A glutamate on one helix of the target, a DUF4440 domain-containing protein from Nonomuraea, is the landmark of the site considered here. Small and aliphatic residues follow it along the helix, with an arginine-bearing loop beyond and several strands alongside. The binder is a 63-residue minibinder with two helices. All structures and outcomes below are predictions from a structural model and have not been checked by experiment.

Target sequence: MTRHGAHGTDEAHAARAEEAREDVIPEKLVRAEEARGDVMPVRAEEARRDVMPVRAEEARRDVMLEELVPAEVVRHHEVIGRWLAGTAPGEAFEEFARAHAPSFTLAAPDGRLMSRAEVLAEVEAAHGRVPGARIEIRHVTVVAAAGSLVVAAYEEWQQGAGRRSTVVFERGPSDRLSWLHLHETPLGGSGAE

Starting binder sequence: MKRGHSFMAQTIYQPYMNKMINIAKRGRETGDLEEALREVEETLRQYEEAMREFEEAMERARQ

This is the structural model for those sequences.
Amino acid sequence: MTRHGAHGTDEAHAARAEEAREDVIPEKLVRAEEARGDVMPVRAEEARRDVMPVRAEEARRDVMLEELVPAEVVRHHEVIGRWLAGTAPGEAFEEFARAHAPSFTLAAPDGRLMSRAEVLAEVEAAHGRVPGARIEIRHVTVVAAAGSLVVAAYEEWQQGAGRRSTVVFERGPSDRLSWLHLHETPLGGSGAE
Amino acid sequence: MKRGHSFMAQTIYQPYMNKMINIAKRGRETGDLEEALREVEETLRQYEEAMREFEEAMERARQ
Repeated sequence: MTRHGAHGTDEAHAARAEEAREDVIPEKLVRAEEARGDVMPVRAEEARRDVMPVRAEEARRDVMLEELVPAEVVRHHEVIGRWLAGTAPGEAFEEFARAHAPSFTLAAPDGRLMSRAEVLAEVEAAHGRVPGARIEIRHVTVVAAAGSLVVAAYEEWQQGAGRRSTVVFERGPSDRLSWLHLHETPLGGSGAE
Repeated sequence: MKRGHSFMAQTIYQPYMNKMINIAKRGRETGDLEEALREVEETLRQYEEAMREFEEAMERARQ
């Protein structure tokens, strides 16, 4: 099912997004809110009012992140996939670069911690170097969210080889997710060398 | 150049290696070994060219 708003709208089914179960609050979202249960009663009415809008806003945001995060992960990997395959023009590199926060870092599968500039230089040099590249994203999960920060996990698969990734996003204007940190490990505890 | 040196070198290498492994498996299953060898050799040449071009692009970026 494409997208279905229960009511004002909008999600749908299949797969793990499980948008069709909008009345289900993921346990981690509930627990995160409870962990913040740090109410300070100065004036009962005012204190409750401040806490309630913050908790309600965070709950609504967390529900929306279940759609936004998988979409951004997929979008980003479609961009780099076309770049690697050589089916994207040179100006498409700007779209890849813009997704990353100025302080972006990558913990690569070999353990190297790379800066934004280092990652971008290597990706730029790889334009067209993997003909037929296609990256499949699986099992996107929002792990935690607090304030503007979102932590998610997913798998990326390319021709039978997979990586398990943890990403930290910073949420910006218009619900745009900026890639702040990415940690990648090989699937299967790879001993292949 | 060592295959594991840079982040992108591993990303380039892996699909080619998996492709050659799959070609060899299919050749054993079908008995078309001569065709499988040709496909592996061509795939290897493509990988070597891709790595050469990547290394040249990295070298230009340093200058």

At the start, that glutamate, target Glu122, hydrogen bonds with binder Ser6 and with the backbone at binder positions 7 and 8. The binder's first helix runs from target Leu106 and Met114 toward Val130 and Gln159, while its second lies against target Ala125, Ala126 and Arg129. Each design is made from, and compared with, the best design so far.

Variant G4A shows no real change in predicted affinity. Gly4, in the binder's N-terminal loop, only grazes target Asp110, and alanine makes no lasting contact. The added methyl group appears to have nothing to rest on, and the starting design is retained.

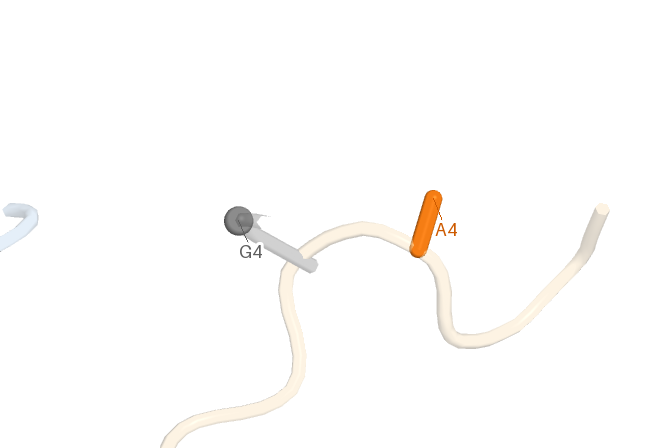
G4A, with the old binder laid onto the new pose and no target residue near enough to draw; close-ups show the old side chain in gray, the new one in orange and target residues in blue. Throughout, dashed lines are the polar contacts of just the one model drawn; the discussion ignores those that don't recur across predictions.

Next, A57I is examined, and predicted binding is essentially unaffected. Both alanine and isoleucine at this second-helix position rest on target Ala125, while binder Phe54 loses its contact with target Arg129. The larger side chain fits but finds no new partner, and it is not kept.

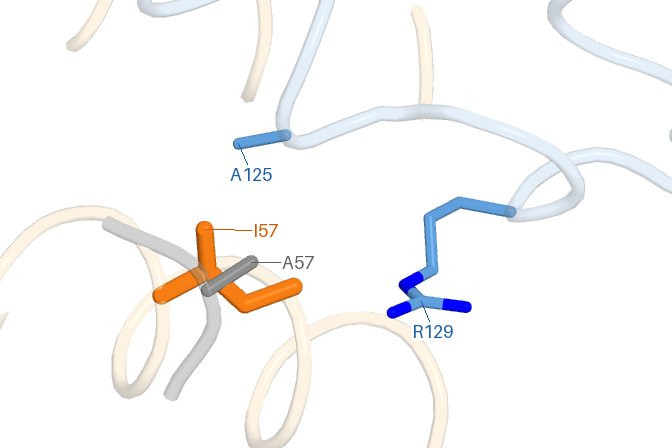
A57I, shown with target Ala125 and Arg129.

For M8R, the predicted binding outlook is strongly negative. Met8, on the binder's first helix, lies against target Glu122, Val123 and Ala126, and its backbone hydrogen bonds to Glu122. With arginine, no reliable bound structure emerges. A nearby glutamate might seem to invite a positive charge, but the methionine side chain occupies a largely nonpolar spot, where burying a guanidinium group is probably costly. Met8 stays.

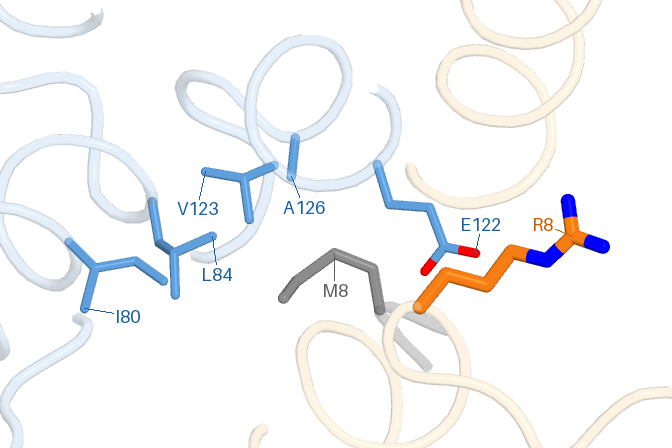
M8R, shown with target Ile80, Leu84, Glu122, Val123 and Ala126.

Carrying F54Q, the binder is predicted to bind less well than the best design so far. The ring of Phe54 extends from the second helix over target Glu122, Ala125, Ala126 and Arg129, whereas the glutamine variant cannot be placed on the target with confidence. Two alanines offer a shallow, nonpolar surface that plausibly suits a broad ring better than a polar amide. The mutation is discarded.

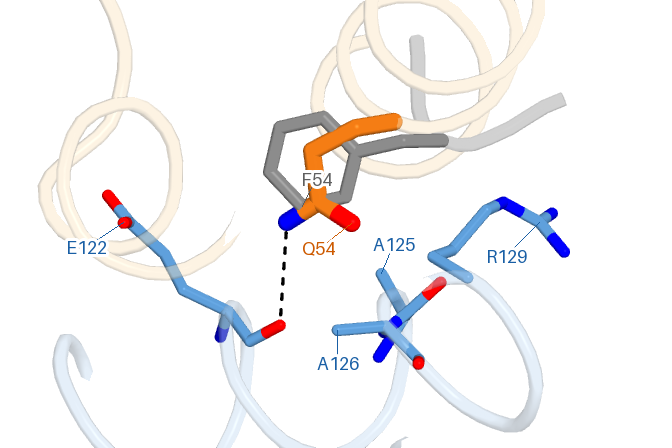
F54Q, shown with target Glu122, Ala125, Ala126 and Arg129.

The pair Q10R and M58I probably makes no real difference to predicted affinity. On the first helix, Gln10 just brushes target Arg163, and arginine brings a like charge close to it. On the second, Met58 touches target Glu122 and Ala125, but isoleucine reaches only Ala125. Binder Met8 gains contact with target Leu84, while binder Tyr16, Ala50 and Glu53 lose their hydrogen bond or packing with target Arg129. The effects of the two mutations cannot be separated, and neither is adopted.

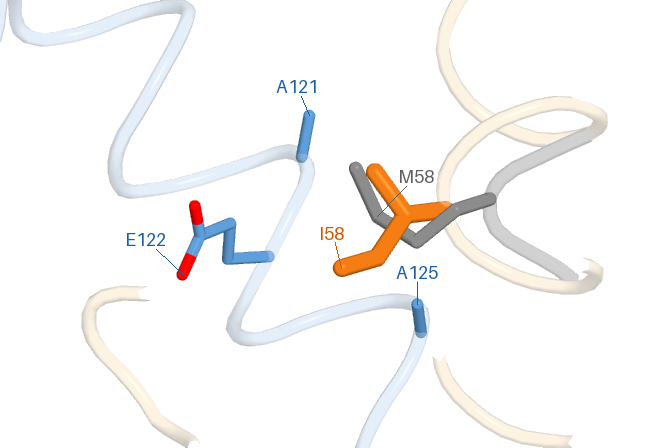
M58I, shown with target Ala121, Glu122 and Ala125.

Against the target, the form with F7Y and Q14E is predicted to outperform the best design so far. Both positions are on the first helix. Tyrosine keeps the contacts of Phe7 with target Leu106, Met114 and Glu122, extends to Ala108 and Pro109, and adds a hydrogen bond to Glu184. Gln14 rests on target Ala161, whereas glutamate forms a salt bridge with target Arg163. Each mutation thus supplies a partner for a charged target residue, although neither can be credited alone. Both are carried forward.

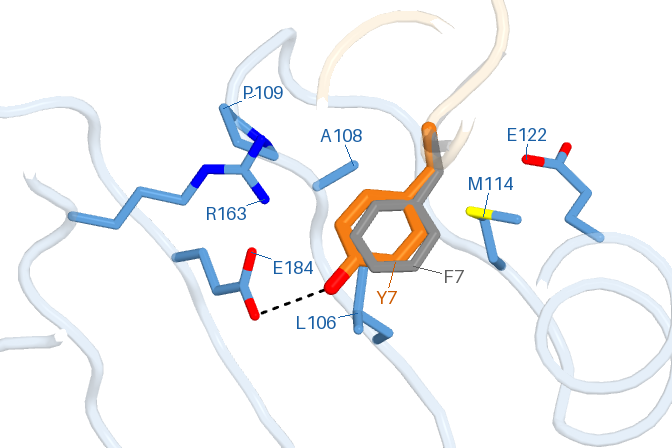
F7Y, shown with target Leu106, Ala108, Pro109, Met114, Glu122, Arg163 and Glu184.

Variant I12V suffers a large loss in predicted affinity. Ile12, on the first helix, fits against target Arg129 and Val130, and with valine the model finds no dependable binding arrangement. Valine keeps the β-branch but is one carbon shorter, so the result suggests that this spot depends on a close fit. Isoleucine is retained.

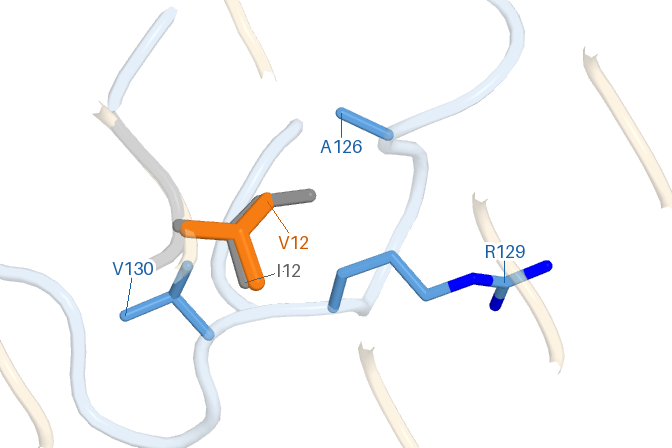
I12V, shown with target Ala126, Arg129 and Val130.

When F54L is examined, predicted binding is diminished. Leucine touches target Glu122, Ala125 and Ala126, as phenylalanine does, but the binder shifts on the target. Binder His5 gains a backbone hydrogen bond with target Asp110. Binder Tyr7 moves from target Ala108 and Pro109 toward Ile80 and Val119, and loses its backbone hydrogen bond to Glu122. Since both glutamine and leucine fall short, hydrophobicity alone seems insufficient, and the flat ring may help seat the whole binder. Phe54 stays.

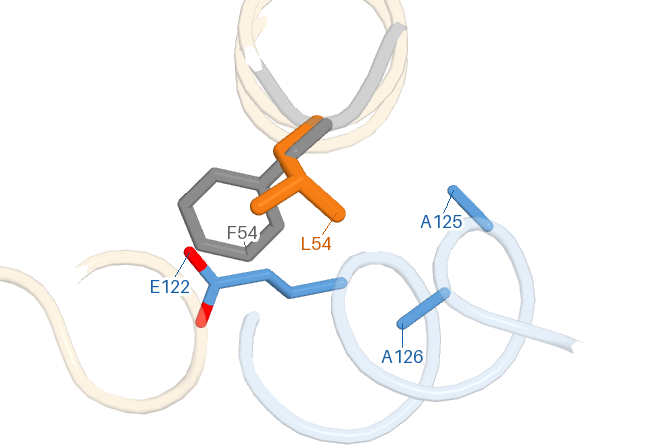
F54L, with the old binder laid onto the new pose, shown with target Glu122, Ala125 and Ala126.

The predicted outlook for I12L is strongly negative. The contacts of Ile12 with target Arg129 and Val130 again give way to an uncertain placement of the binder. Leucine matches isoleucine in volume but branches one carbon farther out. Taken with the valine result, this implies that both length and branching matter, and the mutation is dropped.

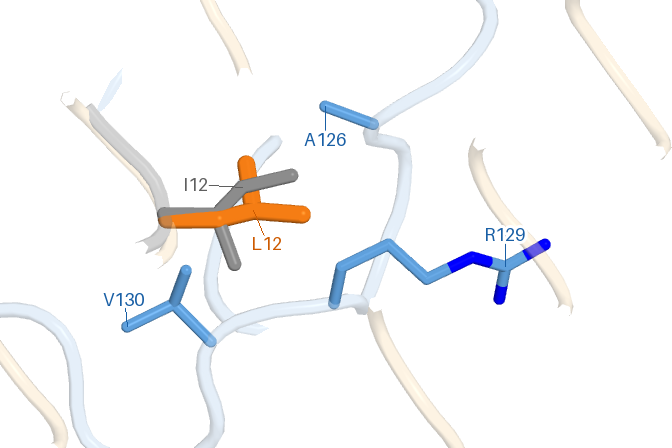
I12L, shown with target Ala126, Arg129 and Val130.

With P15F, the binder is predicted to improve on the best design so far. Pro15, within the first helix, touches target Val130 and Gln158, while phenylalanine touches Val130 and Gln159. Farther along that helix, binder Lys19 now leans on Gln159 and binder Asn22 hydrogen bonds to it, including to its backbone, replacing a bond from binder Asn18. The ring offers more nonpolar surface, and removing proline restores a backbone NH to the helix, so either could contribute. The mutation is carried forward.

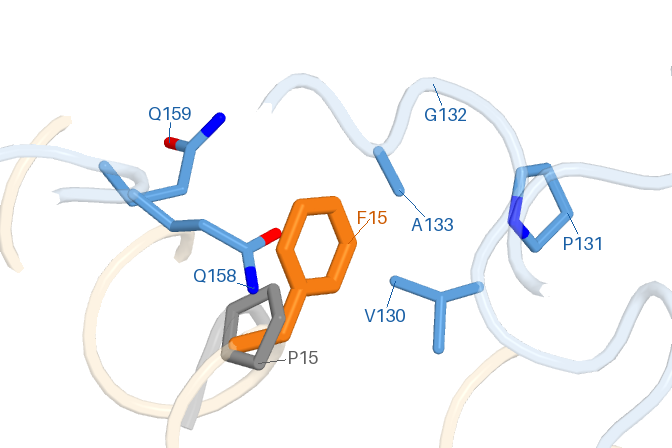
P15F, shown with target Val130, Pro131, Gly132, Ala133, Gln158 and Gln159.

The likely reading of F15L is a loss in predicted affinity. Leucine contacts target Val130 and Gln158, as proline did, and target Gln159 loses its packing with binder Lys19 and one hydrogen bond with binder Asn22. Leucine also has a backbone NH and is a good helix former, so the advantage of phenylalanine probably owes much to the size and shape of its ring. Phe15 remains.

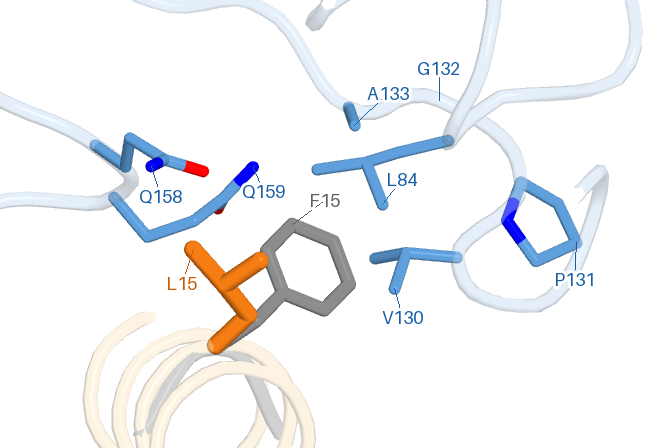
F15L, shown with target Leu84, Val130, Pro131, Gly132, Ala133, Gln158 and Gln159.

The Y7W form is predicted to perform better against the target than the best design so far. Tryptophan keeps contact with target Leu106, Ala108 and Met114, and trades packing on Pro109 and Glu184 for Val119 and Val123. The hydrogen bonds to target Glu122 and Glu184 persist. Elsewhere, binder Phe15 and Lys19 gain backbone hydrogen bonds to target Gln159, while binder Asn22 loses a bond to it and binder Phe54 leaves target Arg129. The indole plausibly fills this nonpolar pocket more fully while still offering a hydrogen bond donor. Trp7 is carried forward.

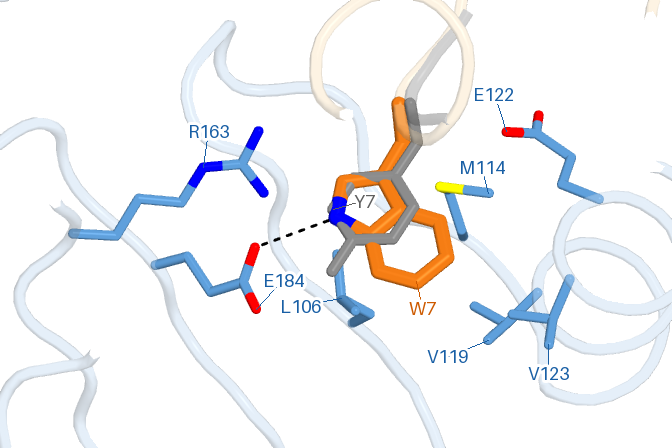
Y7W, shown with target Leu106, Met114, Val119, Glu122, Val123, Arg163 and Glu184.

Variant R3Y leaves predicted affinity about where it was. Neither arginine nor tyrosine at this N-terminal loop position holds a contact with the target. Binder His5 gains a backbone hydrogen bond to target Arg112, without evident benefit, and the mutation is not kept.

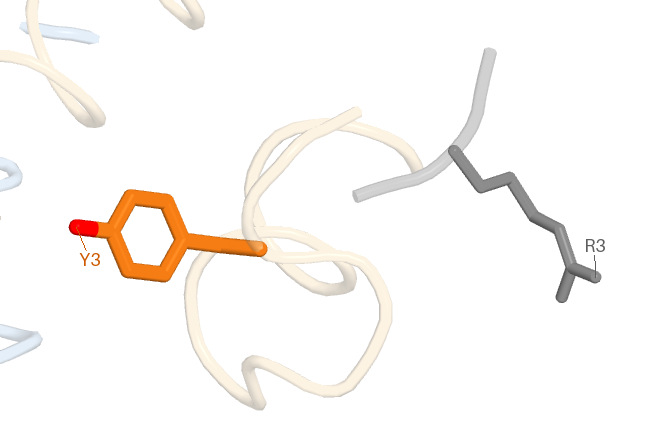
R3Y, with the old binder laid onto the new pose and no target residue near enough to draw.

Here A61L is examined, and binding is predicted to be largely unaffected. Ala61, near the end of the second helix, has no persistent partner, whereas leucine reaches target Ala121, Glu124 and Ala125. These contacts lie at the rim of the interface, where they may be too exposed to add much. Alanine stays.

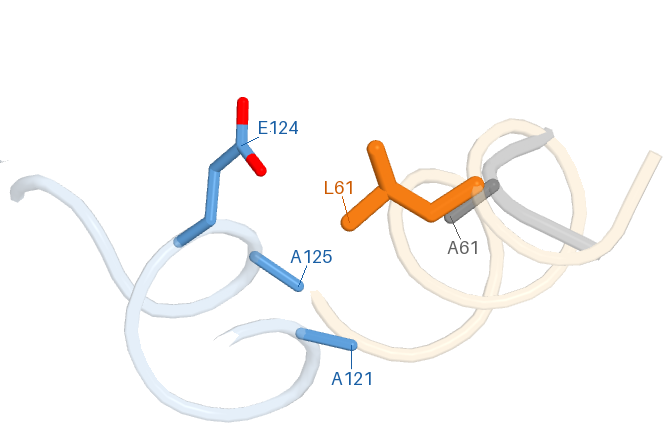
A61L, shown with target Ala121, Glu124 and Ala125.

For R3F, the predicted outlook is neutral. Phenylalanine, like arginine and tyrosine, fails to engage the target from this loop, and binder Phe15 loses its backbone hydrogen bond to target Gln159. An aromatic ring seems to offer little without a surface to cover, and Arg3 is retained.

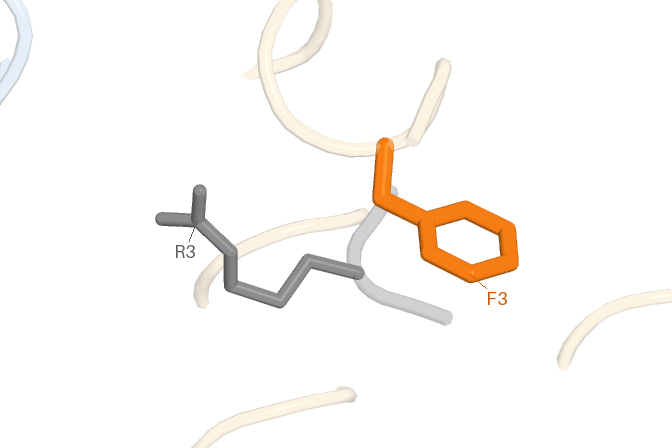
R3F, with the old binder laid onto the new pose and no target residue near enough to draw.

Carrying N18K and A50V, the binder is severely impaired in predicted binding. On the first helix, Asn18 only skims target Gln158, Gln159 and Ala161, and lysine settles against Gln159. On the second, valine touches target Arg129, as Ala50 does. Binder Trp7 and Phe15 gain contacts with target Glu122 and Gln159, respectively, but binder Ile12 loses target Val130, and Phe15 loses target Leu84 and Ala133. Disturbed packing at these two sensitive positions could explain the decline, though it cannot be assigned to either mutation. Neither is kept.

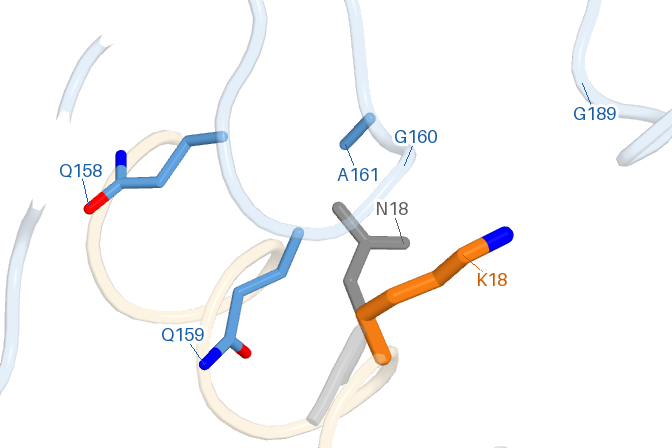
N18K, shown with target Gln158, Gln159, Gly160, Ala161 and Gly189.

The best design overall differs from the start by F7W, Q14E and P15F. It is predicted to bind far better than the starting design, and its interface is modelled with confidence.

Final binder sequence: MKRGHSWMAQTIYEFYMNKMINIAKRGRETGDLEEALREVEETLRQYEEAMREFEEAMERARQ

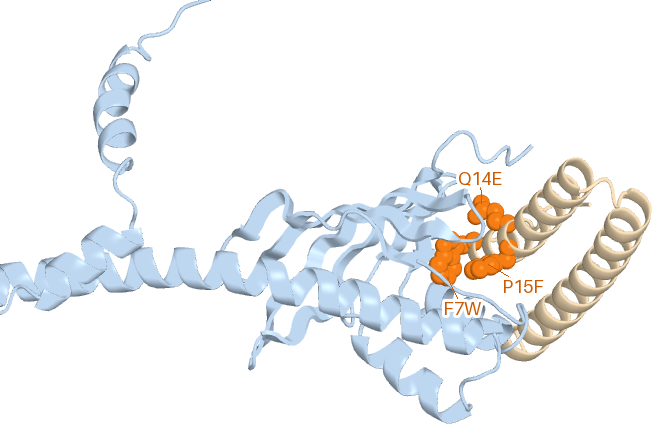
The final complex, with the target in pale blue, the binder in pale orange and the side chains that differ from the start as orange spheres.

The predictions favor a binder whose first helix presents closely fitted hydrophobic side chains. Position 7 prefers tryptophan, which lies among target Leu106, Met114, Val119 and Val123 and hydrogen bonds to Glu184. Position 8 suits methionine against target Leu84, Val123 and Ala126, and position 12 needs isoleucine against Arg129 and Val130. Position 15 prefers phenylalanine, among target Leu84, Val130, Ala133 and Ile135. On the second helix, Phe54 covers target Ala125 and Ala126.

Around this core, the favored design hydrogen bonds to target Glu122 and Gln159, and pairs binder Glu14 and Glu53 with target Arg163 and Arg129, though these polar contacts are not tested in isolation. The predictions argue against arginine at position 8, even conservative replacements at 12, smaller or nonaromatic side chains at 15 and 54, and N18K combined with A50V. The substitutions tried at positions 3, 4, 57 and 61 are expected to bring little.